The target is the (S)-ureidoglycine aminohydrolase cupin domain-containing protein from Chlamydomonadales.

Target sequence: MWEMTPGTKYFECGVIDEICILIEGEVVITDSDGQSETYVGGQAFILPAGFKGTWKTVKPVKKYFAMHFNKA

Starting binder sequence: GPVYMVLSLDQVADIVFKELQKEEVDEKKEIYVKVKGRPFKIRLLMIGGKKGVLIEKMRTGDEFLFQAPEVKKDLRFVLAVILQ

A model of the two together, with the target as the first chain:
């Protein structure tokens, strides 16, 4: 069976908000409190500044990131 | 104030992608568009040797910066997310 074992990796976001724009795939994002959300291709989600958690790749991903700068 | 082109999302994607195909981006060029009544300023720039897109929502001043997708379909999707 050729299906990738989901890669689960810890990650921390930087000091600005980022938008993840998911072109293809399926990911599960889990925060430091253990709360999870699943995103699929065609969706976008926000990773707020300072986010800490895990990224679980369920299906192969193609994505873009946009940096979001709020006005003070 | 500036004069806005009232465009569909597809038309904005076409214009931006065409500018991205040029050998060098014109970092001084400002593209003013309204999409579904919302005004945006779009500029192209170089980020570490790669082409990037900077979009300002004119009503709020929020800015979004991303590396330019090489495929127009992907650019359109990114724009669909940002130009809301």
């Amino acid at each position: 069976m050729w299906e990738m074992t989901p890669g689960t990796k810890y990650f921390e976001c930087g000091v600005i908000d980022e938008i993840c724009i998911l072109i293809e795939g399926e990911v599960v994002i889990t925060d430091s409190d253990g709360q999870s959300e699943t995103y699929v291709g065609g969706q976008a989600f926000i990773l707020p500044a300072g986010f800490k958690g895990t990224w679980k790749t369920v299906k192969p991903v193609k994505k873009y990131f946009a940096m979001h700068f709020n006005k003070a | 104030g500036p004069v806005y082109m009232v465009l569909s999302l597809d038309q904005v994607a076409d214009i931006v992608f065409k500018e991205l195909q040029k050998e060098e981006v014109d970092e001084k060029k400002e593209i003013y568009v309204k999409v579904k009544g919302r005004p945006f300023k779009i500029r192209l720039l170089m980020i570490g040797g790669k082409k990037g897109v900077l979009i300002e929502k004119m009503r709020t001043g929020d800015e979004f910066l991303f590396q330019a997708p090489e495929v127009k379909k992907d650019l359109r999707f990114v724009l669909a997310v940002i130009l809301q």

Every structure and every effect described here was computed by a model, and none has been checked at the bench.

### Round 1: E63F, D74L and F77Y

Three replacements went into the starting binder together: E63F, D74L and F77Y. Predicted affinity fell sharply, and the template stayed as it was. Position 63 lies on the binder's strand 4, and Phe63 kept both the backbone pairing with target Phe69 and the contact with its ring. The larger changes were on helix 2. Asp74 had formed a salt bridge with target Lys62 and a hydrogen bond to target Tyr64; Leu74 kept only a contact with Tyr64. Phe77 had rested against target Ile21, Ile23 and Gly42, whereas Tyr77 touched only Gly42. Loss of the charge pair probably hurt, but the three effects cannot be separated. New hydrogen bonds from binder Asp62 to target His68, and from the backbone of Gln67 to Tyr64, did not make up the difference.

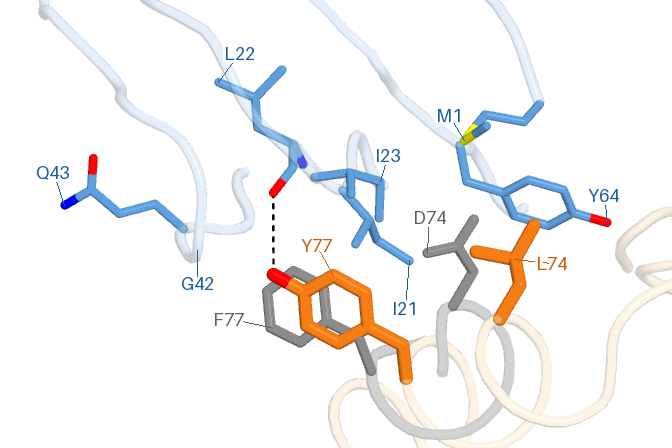
Close-up of F77Y and D74L, with the old side chains in gray, the new ones in orange and target residues, including Ile21, Ile23, Gly42 and Tyr64, in blue. The close-ups each come from a single predicted structure, whose polar contacts are dashed; the discussion ignores those that don't recur across predictions.

### Round 2: D74E

The next replacement was D74E, made alone. It was superior by the score, so Glu74 entered the template. This helix 2 position faces target Lys62 and Tyr64. Asp74 had already made a salt bridge with the lysine and a hydrogen bond to the tyrosine, and Glu74 kept both. It also lay against Ile23 and the side chain of Lys62, which Asp74 had not done. The likely benefit is reach: glutamate carries the same charge on a side chain one carbon longer, so it can cover more of the target while still pairing with the lysine.

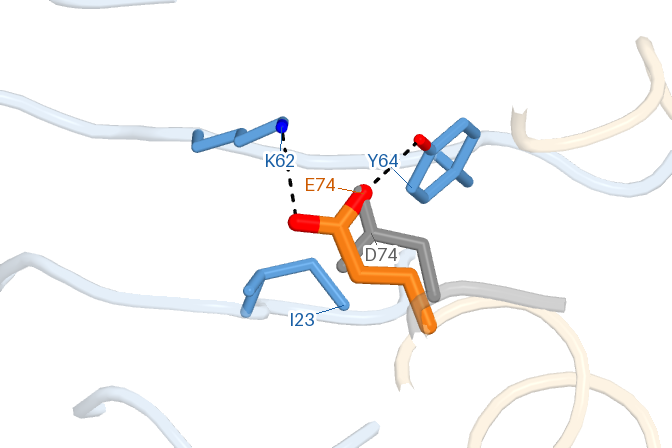
Close-up of D74E, with target residues Ile23, Lys62 and Tyr64.

### Round 3: F64Y

Here Phe64, in the middle of strand 4, became tyrosine: F64Y. Predicted binding was essentially unchanged, and the template kept Phe64. The phenylalanine sat against target Ile19 and His68. Tyr64 held both contacts and added a hydrogen bond to His68. Nearby, binder Asp62 gained a hydrogen bond to His68 but lost one to the backbone of target Lys71, while binder Leu65 picked up a contact with target Phe69. Tyrosine preserves the aromatic ring, which may be why the swap was tolerated; the extra hydrogen bond brought no clear predicted gain.

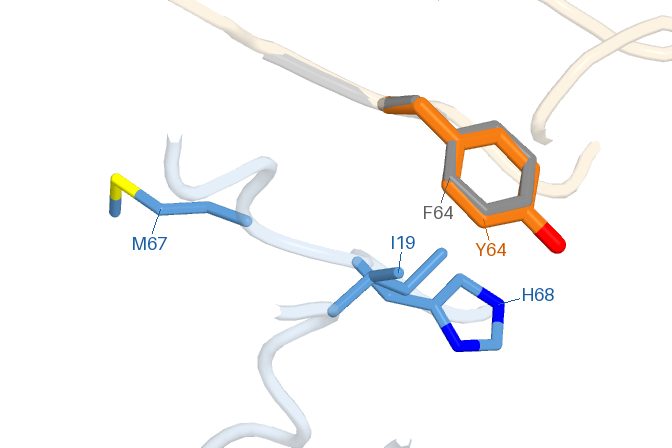
Close-up of F64Y, with target residues Ile19, Met67 and His68.

### Round 4: F64L, E74I and V81I

This round combined F64L, E74I and V81I. The predicted effect was strongly negative, and all three were dropped. Leu64 still touched target His68 but no longer reached Ile19. On helix 2, Ile74 stayed against Ile23 and Tyr64 but gave up the salt bridge with Lys62, the hydrogen bond to Tyr64 and the contact along the lysine side chain. Ile81, further along the same helix, kept the contacts of Val81 with target Ile21 and Ala44. The contacts point towards positions 64 and 74. An uncharged side chain opposite Lys62 is a plausible part of the cost, though the bundle does not prove it.

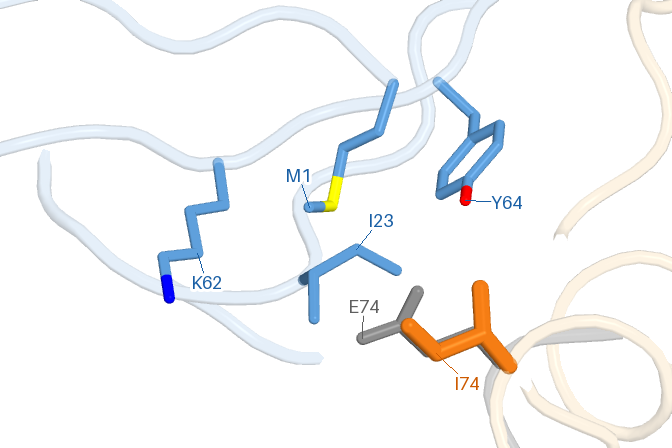
Close-up of E74I, with target residues Met1, Ile23, Lys62 and Tyr64.

### Round 5: F17Y

F17Y was a single replacement on helix 1. By the score it was level with the template, which was left alone. Neither Phe17 nor Tyr17 had a lasting contact with the target. The edit added one hydroxyl group away from the interface, so a flat result is unsurprising.

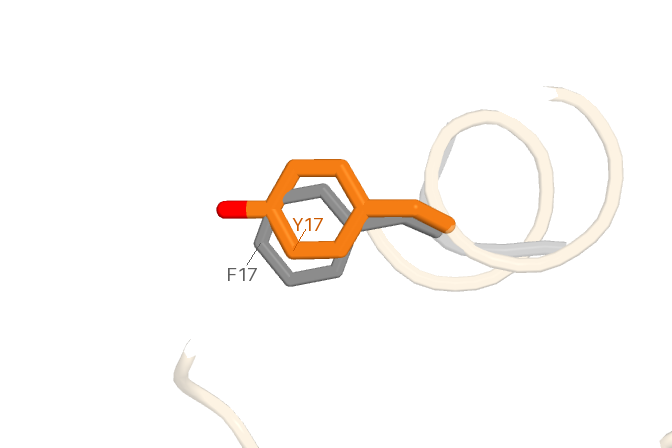
Close-up of F17Y, where no target residue is near enough to be drawn.

### Round 6: E63I, L65I and V78I

Three isoleucines were introduced at once: E63I, L65I and V78I. Predicted affinity fell, and the template was retained. On strand 4, the backbone pairings of positions 63 and 65 with target Phe69 and Met67 both survived. Ile63 lost the salt bridge that Glu63 had made with target Lys71, while Ile65 kept its contact with Met67 and added one with Phe69. On helix 2, Ile78 touched the same Ile21 and Tyr64 as Val78. Elsewhere, binder Asp62 lost its hydrogen bond to the backbone of Lys71, and Val81 came away from Ile21. The lost charge pair with Lys71 may have contributed, but the blame cannot be assigned within the group.

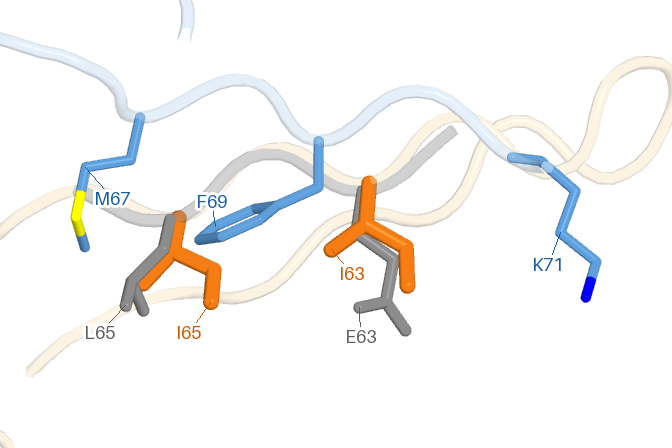
Close-up of L65I and E63I, with target residues Met67, Phe69 and Lys71.

### Round 7: F66Y

Phe66, near the end of strand 4, was replaced alone: F66Y. The variant was inferior by the score, and Phe66 stayed. Both side chains rested against target Ala66, and no other contact was recorded as changing, so the contacts themselves do not explain the drop. One possibility is that the added hydroxyl is poorly accommodated beside a small, nonpolar alanine.

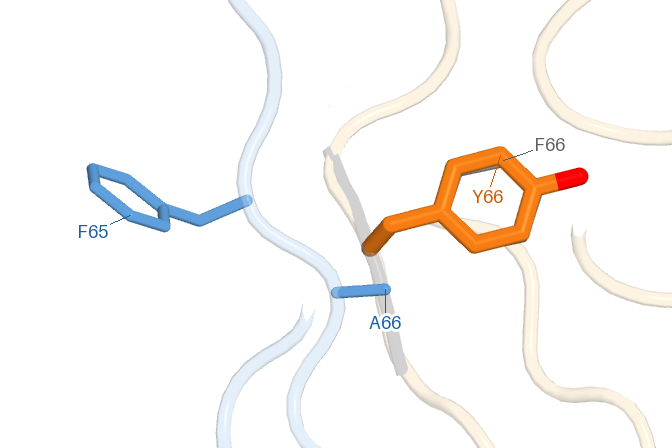
Close-up of F66Y, with target residues Phe65 and Ala66.

### Round 8: K73E

K73E reversed a charge on helix 2, next to Glu74. Predicted binding improved, and Glu73 joined Glu74 in the template. Neither Lys73 nor Glu73 made a steady contact with the target, so no direct interaction accounts for the gain. A longer-range charge effect is a reasonable guess: the neighbouring residue pairs with target Lys62, and a negative charge should suit that surroundings better than a positive one.

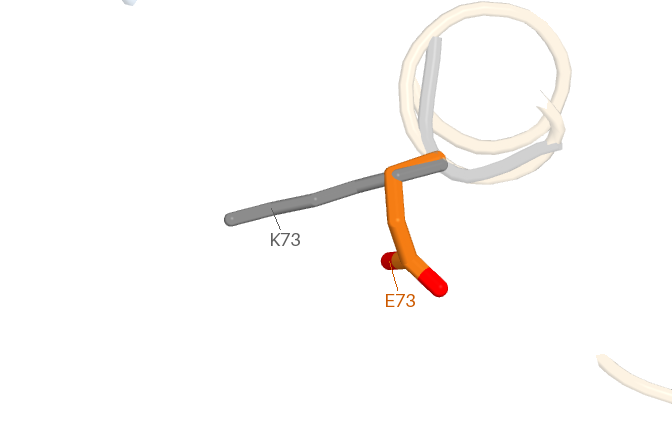
Close-up of K73E, where no target residue is near enough to be drawn.

### Round 9: F77Q

The replacement was F77Q, on the face of helix 2 turned towards the target. Predicted affinity dropped, and Phe77 was kept. In the template, the phenylalanine spanned target Ile21, Ile23, Gly42 and Gln43. Gln77 touched only Ile23. The probable reason is a poor match: glutamine is smaller and polar, while much of this patch is greasy.

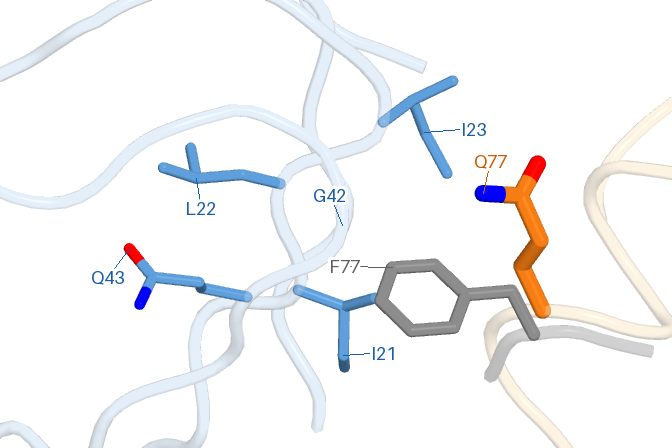
Close-up of F77Q, with target residues Ile21, Leu22, Ile23, Gly42 and Gln43.

### Round 10: E74D

E74D put the original aspartate back, now beside Glu73. Predicted binding was reduced, and the template held on to Glu74. Asp74 still made the salt bridge with target Lys62 and the hydrogen bond to Tyr64, and still touched Ile23 and Tyr64. What disappeared was the contact along the side chain of Lys62. This agrees with the earlier exchange in the opposite direction, and suggests that side-chain length matters here as well as charge.

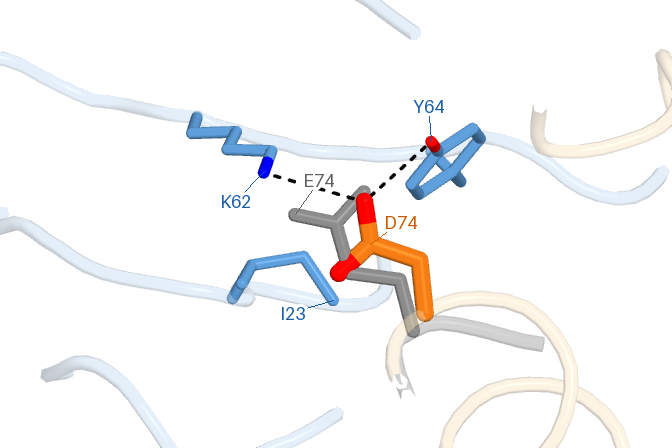
Close-up of E74D, with target residues Ile23, Lys62 and Tyr64.

### Round 11: V3T, G52H and V71T

V3T, G52H and V71T were made together, in a loop, on strand 3 and in the loop before helix 2. The set was superior by the score, and all three were carried forward. None of these positions touched the target before or after. The differences appeared at their neighbours: binder Glu70 gained a salt bridge with target Lys62 and a backbone hydrogen bond to Tyr64, and Asp62 gained a hydrogen bond to His68. Glu70 sits right beside position 71, so V71T may have helped it settle, but nothing here isolates one replacement from the other two.

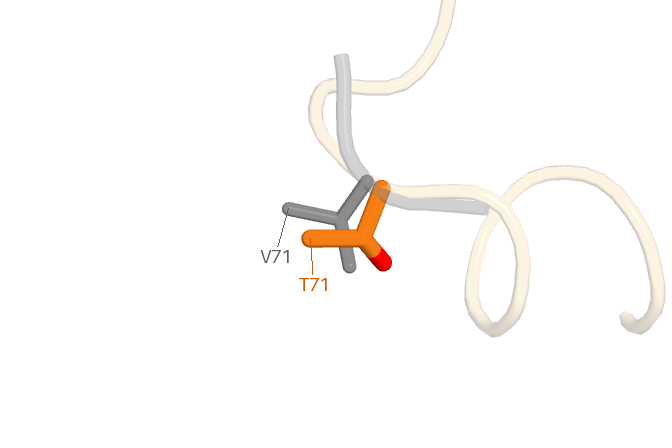
Close-up of V71T, where no target residue is near enough to be drawn.

### Round 12: E74M

Glu74 was then exchanged for a side chain of similar length without a charge: E74M. The predicted effect was strongly negative, and Glu74 remained. The model could not place this variant reliably against the target, so its new contacts cannot be read. Methionine cannot form the salt bridge with Lys62 that Glu74 had made, which is the likeliest reason for the fall.

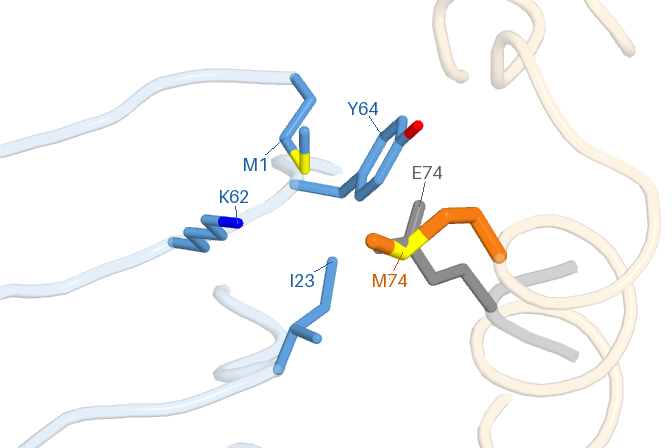
Close-up of E74M, with target residues Met1, Ile23, Lys62 and Tyr64.

### Round 13: L65W, F77K and I82A

This combination was L65W, F77K and I82A. It was far inferior by the score, and the template did not change. Again the docked arrangement was too uncertain for the new contacts to be trusted. In the template, Leu65 lay against target Met67, Phe77 covered Ile21, Ile23, Gly42 and Gln43, and Ile82 made only marginal contact with Ala66. A lysine facing the two isoleucines is an obvious suspect, since it sets a charge against a greasy surface, but the three replacements were never separated.

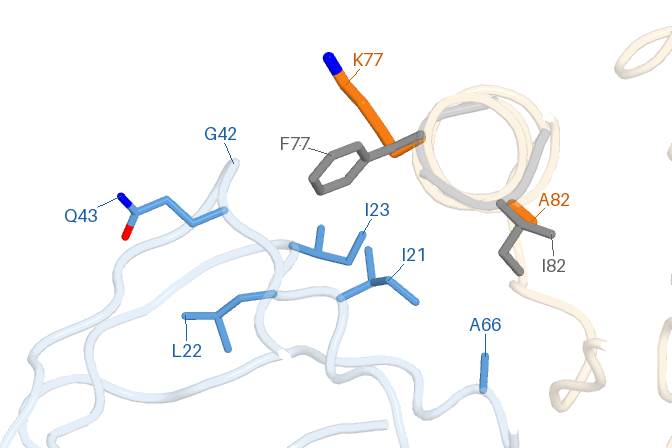
Close-up of F77K and I82A, with the variant laid onto the earlier design's pose and target residues including Ile21, Ile23, Gly42, Gln43 and Ala66.

### Round 14: E63I

E63I, seen earlier in a group, was now made alone. Predicted binding was about the same, and the template kept Glu63. Ile63 retained the backbone pairing with target Phe69 and the contact with its side chain, and also touched Lys71. Around it, binder Glu56 formed a salt bridge with Lys71 and Gly61 made a backbone pairing with it, while Asp62 lost its hydrogen bond to that residue's backbone. These gains and losses may roughly cancel. The result also makes E63I an unlikely sole cause of the earlier group's decline, although the template had changed in between.

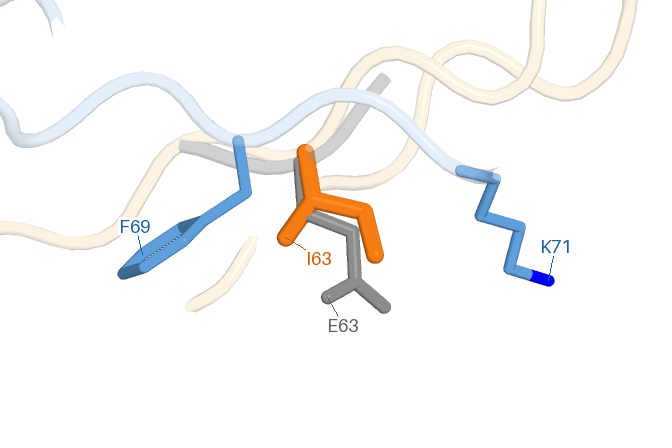
Close-up of E63I, with target residues Phe69 and Lys71.

### Round 15: F66M

F66M returned to the end of strand 4. The score barely distinguished it from the template, where Phe66 stayed. Met66 kept the contact with target Ala66 and reached Tyr64 too. Against that, Asp62 lost its hydrogen bond to His68, Glu63 its contact with Phe69, and Val78 its contact with Tyr64. Methionine is nonpolar, as phenylalanine is, which may explain why it was tolerated where tyrosine was not.

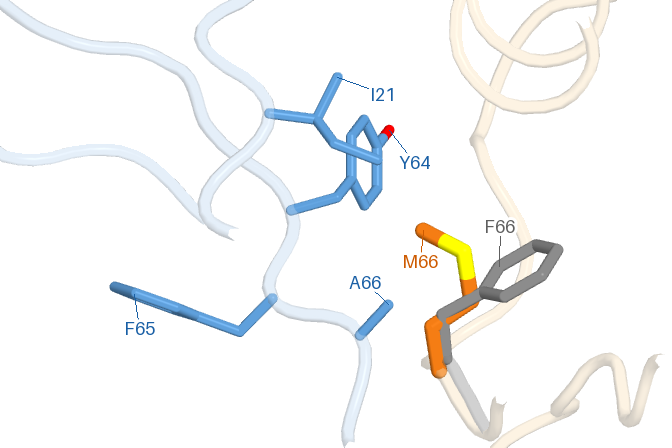
Close-up of F66M, with target residues Ile21, Tyr64, Phe65 and Ala66.

### Round 16: E63L, P69I and V81W

The group here was E63L, P69I and V81W. Predicted affinity fell steeply, and none was kept. Leu63 preserved the pairing with target Phe69 and gained a contact with Lys71, and Ile69 still met Tyr64 as Pro69 had. On helix 2, Trp81 touched Gln43 and Ala44 but lost Ile21, and Phe77 lost Gln43. New contacts from Glu56 to Lys71 and from the backbone of Thr60 to Asn70 did not rescue the design. The bulk of tryptophan may have disturbed the helix packing, but that remains unproven within a group.

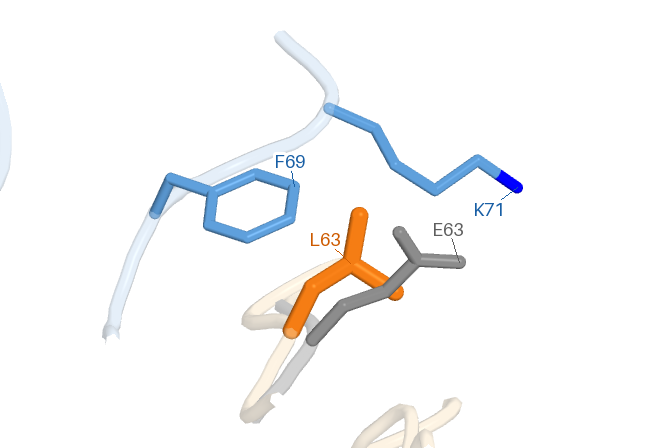
Close-up of E63L, with target residues Phe69 and Lys71.

### Round 17: V81I

V81I was tested alone. Predicted binding was unchanged to within a small margin, and Val81 stayed. Ile81 kept the contacts with target Ile21 and Ala44. Binder Gln67 gained a contact with Met1, while Asp62 lost its hydrogen bond to His68 and Phe77 its contact with Gln43. Isoleucine is only slightly larger than valine and just as nonpolar, which fits the flat result.

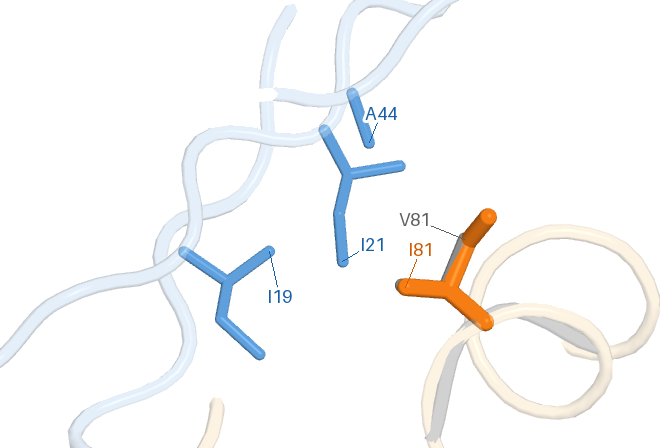
Close-up of V81I, with target residues Ile19, Ile21 and Ala44.

### The best design overall

The best design was the template after V3T, G52H and V71T had joined D74E and K73E. Its predicted affinity was far superior to that of the starting binder.

Final binder sequence: GPTYMVLSLDQVADIVFKELQKEEVDEKKEIYVKVKGRPFKIRLLMIGGKKHVLIEKMRTGDEFLFQAPETKEELRFVLAVILQ

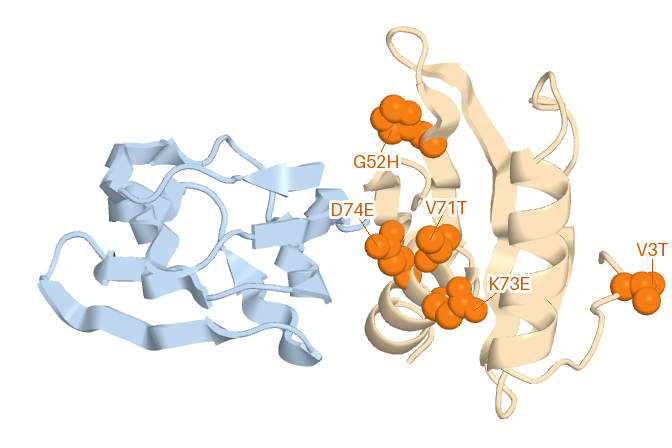
The whole final complex, with the target in pale blue, the binder in pale orange and the side chains that differ from the start as orange spheres.

### What this target wants from a binder

The predictions favor a binder that meets this target with a strand and a helix. On the strand, positions 63 and 65 pair through their backbones with target Phe69 and Met67, and those pairings survived every replacement whose pose could be read. Position 63 accepted isoleucine as well as glutamate. Position 64 favors an aromatic side chain against Ile19 and His68, with phenylalanine and tyrosine about equal. Position 66, against Ala66, tolerated phenylalanine or methionine but not tyrosine.

On the helix, position 74 gave the clearest lesson. It needs a negative charge for Lys62, and glutamate was preferred to aspartate in both directions. Methionine alone was much worse, and leucine and isoleucine appeared only in groups that failed. Position 77 favors phenylalanine over the greasy patch around Ile21 and Ile23; glutamine was worse alone, while tyrosine and lysine lost only in company. Position 81 suits a small or medium nonpolar side chain, valine or isoleucine, and tryptophan there is doubtful.

Residues away from direct contact also mattered. Glutamate was favored over lysine at position 73, and the group at positions 3, 52 and 71 helped without showing which member was responsible. The predictions advise against removing the negative charge facing Lys62 or placing polar groups against the isoleucines. They leave open what positions 65, 69 and 78 would accept, because replacements there were tried only in groups.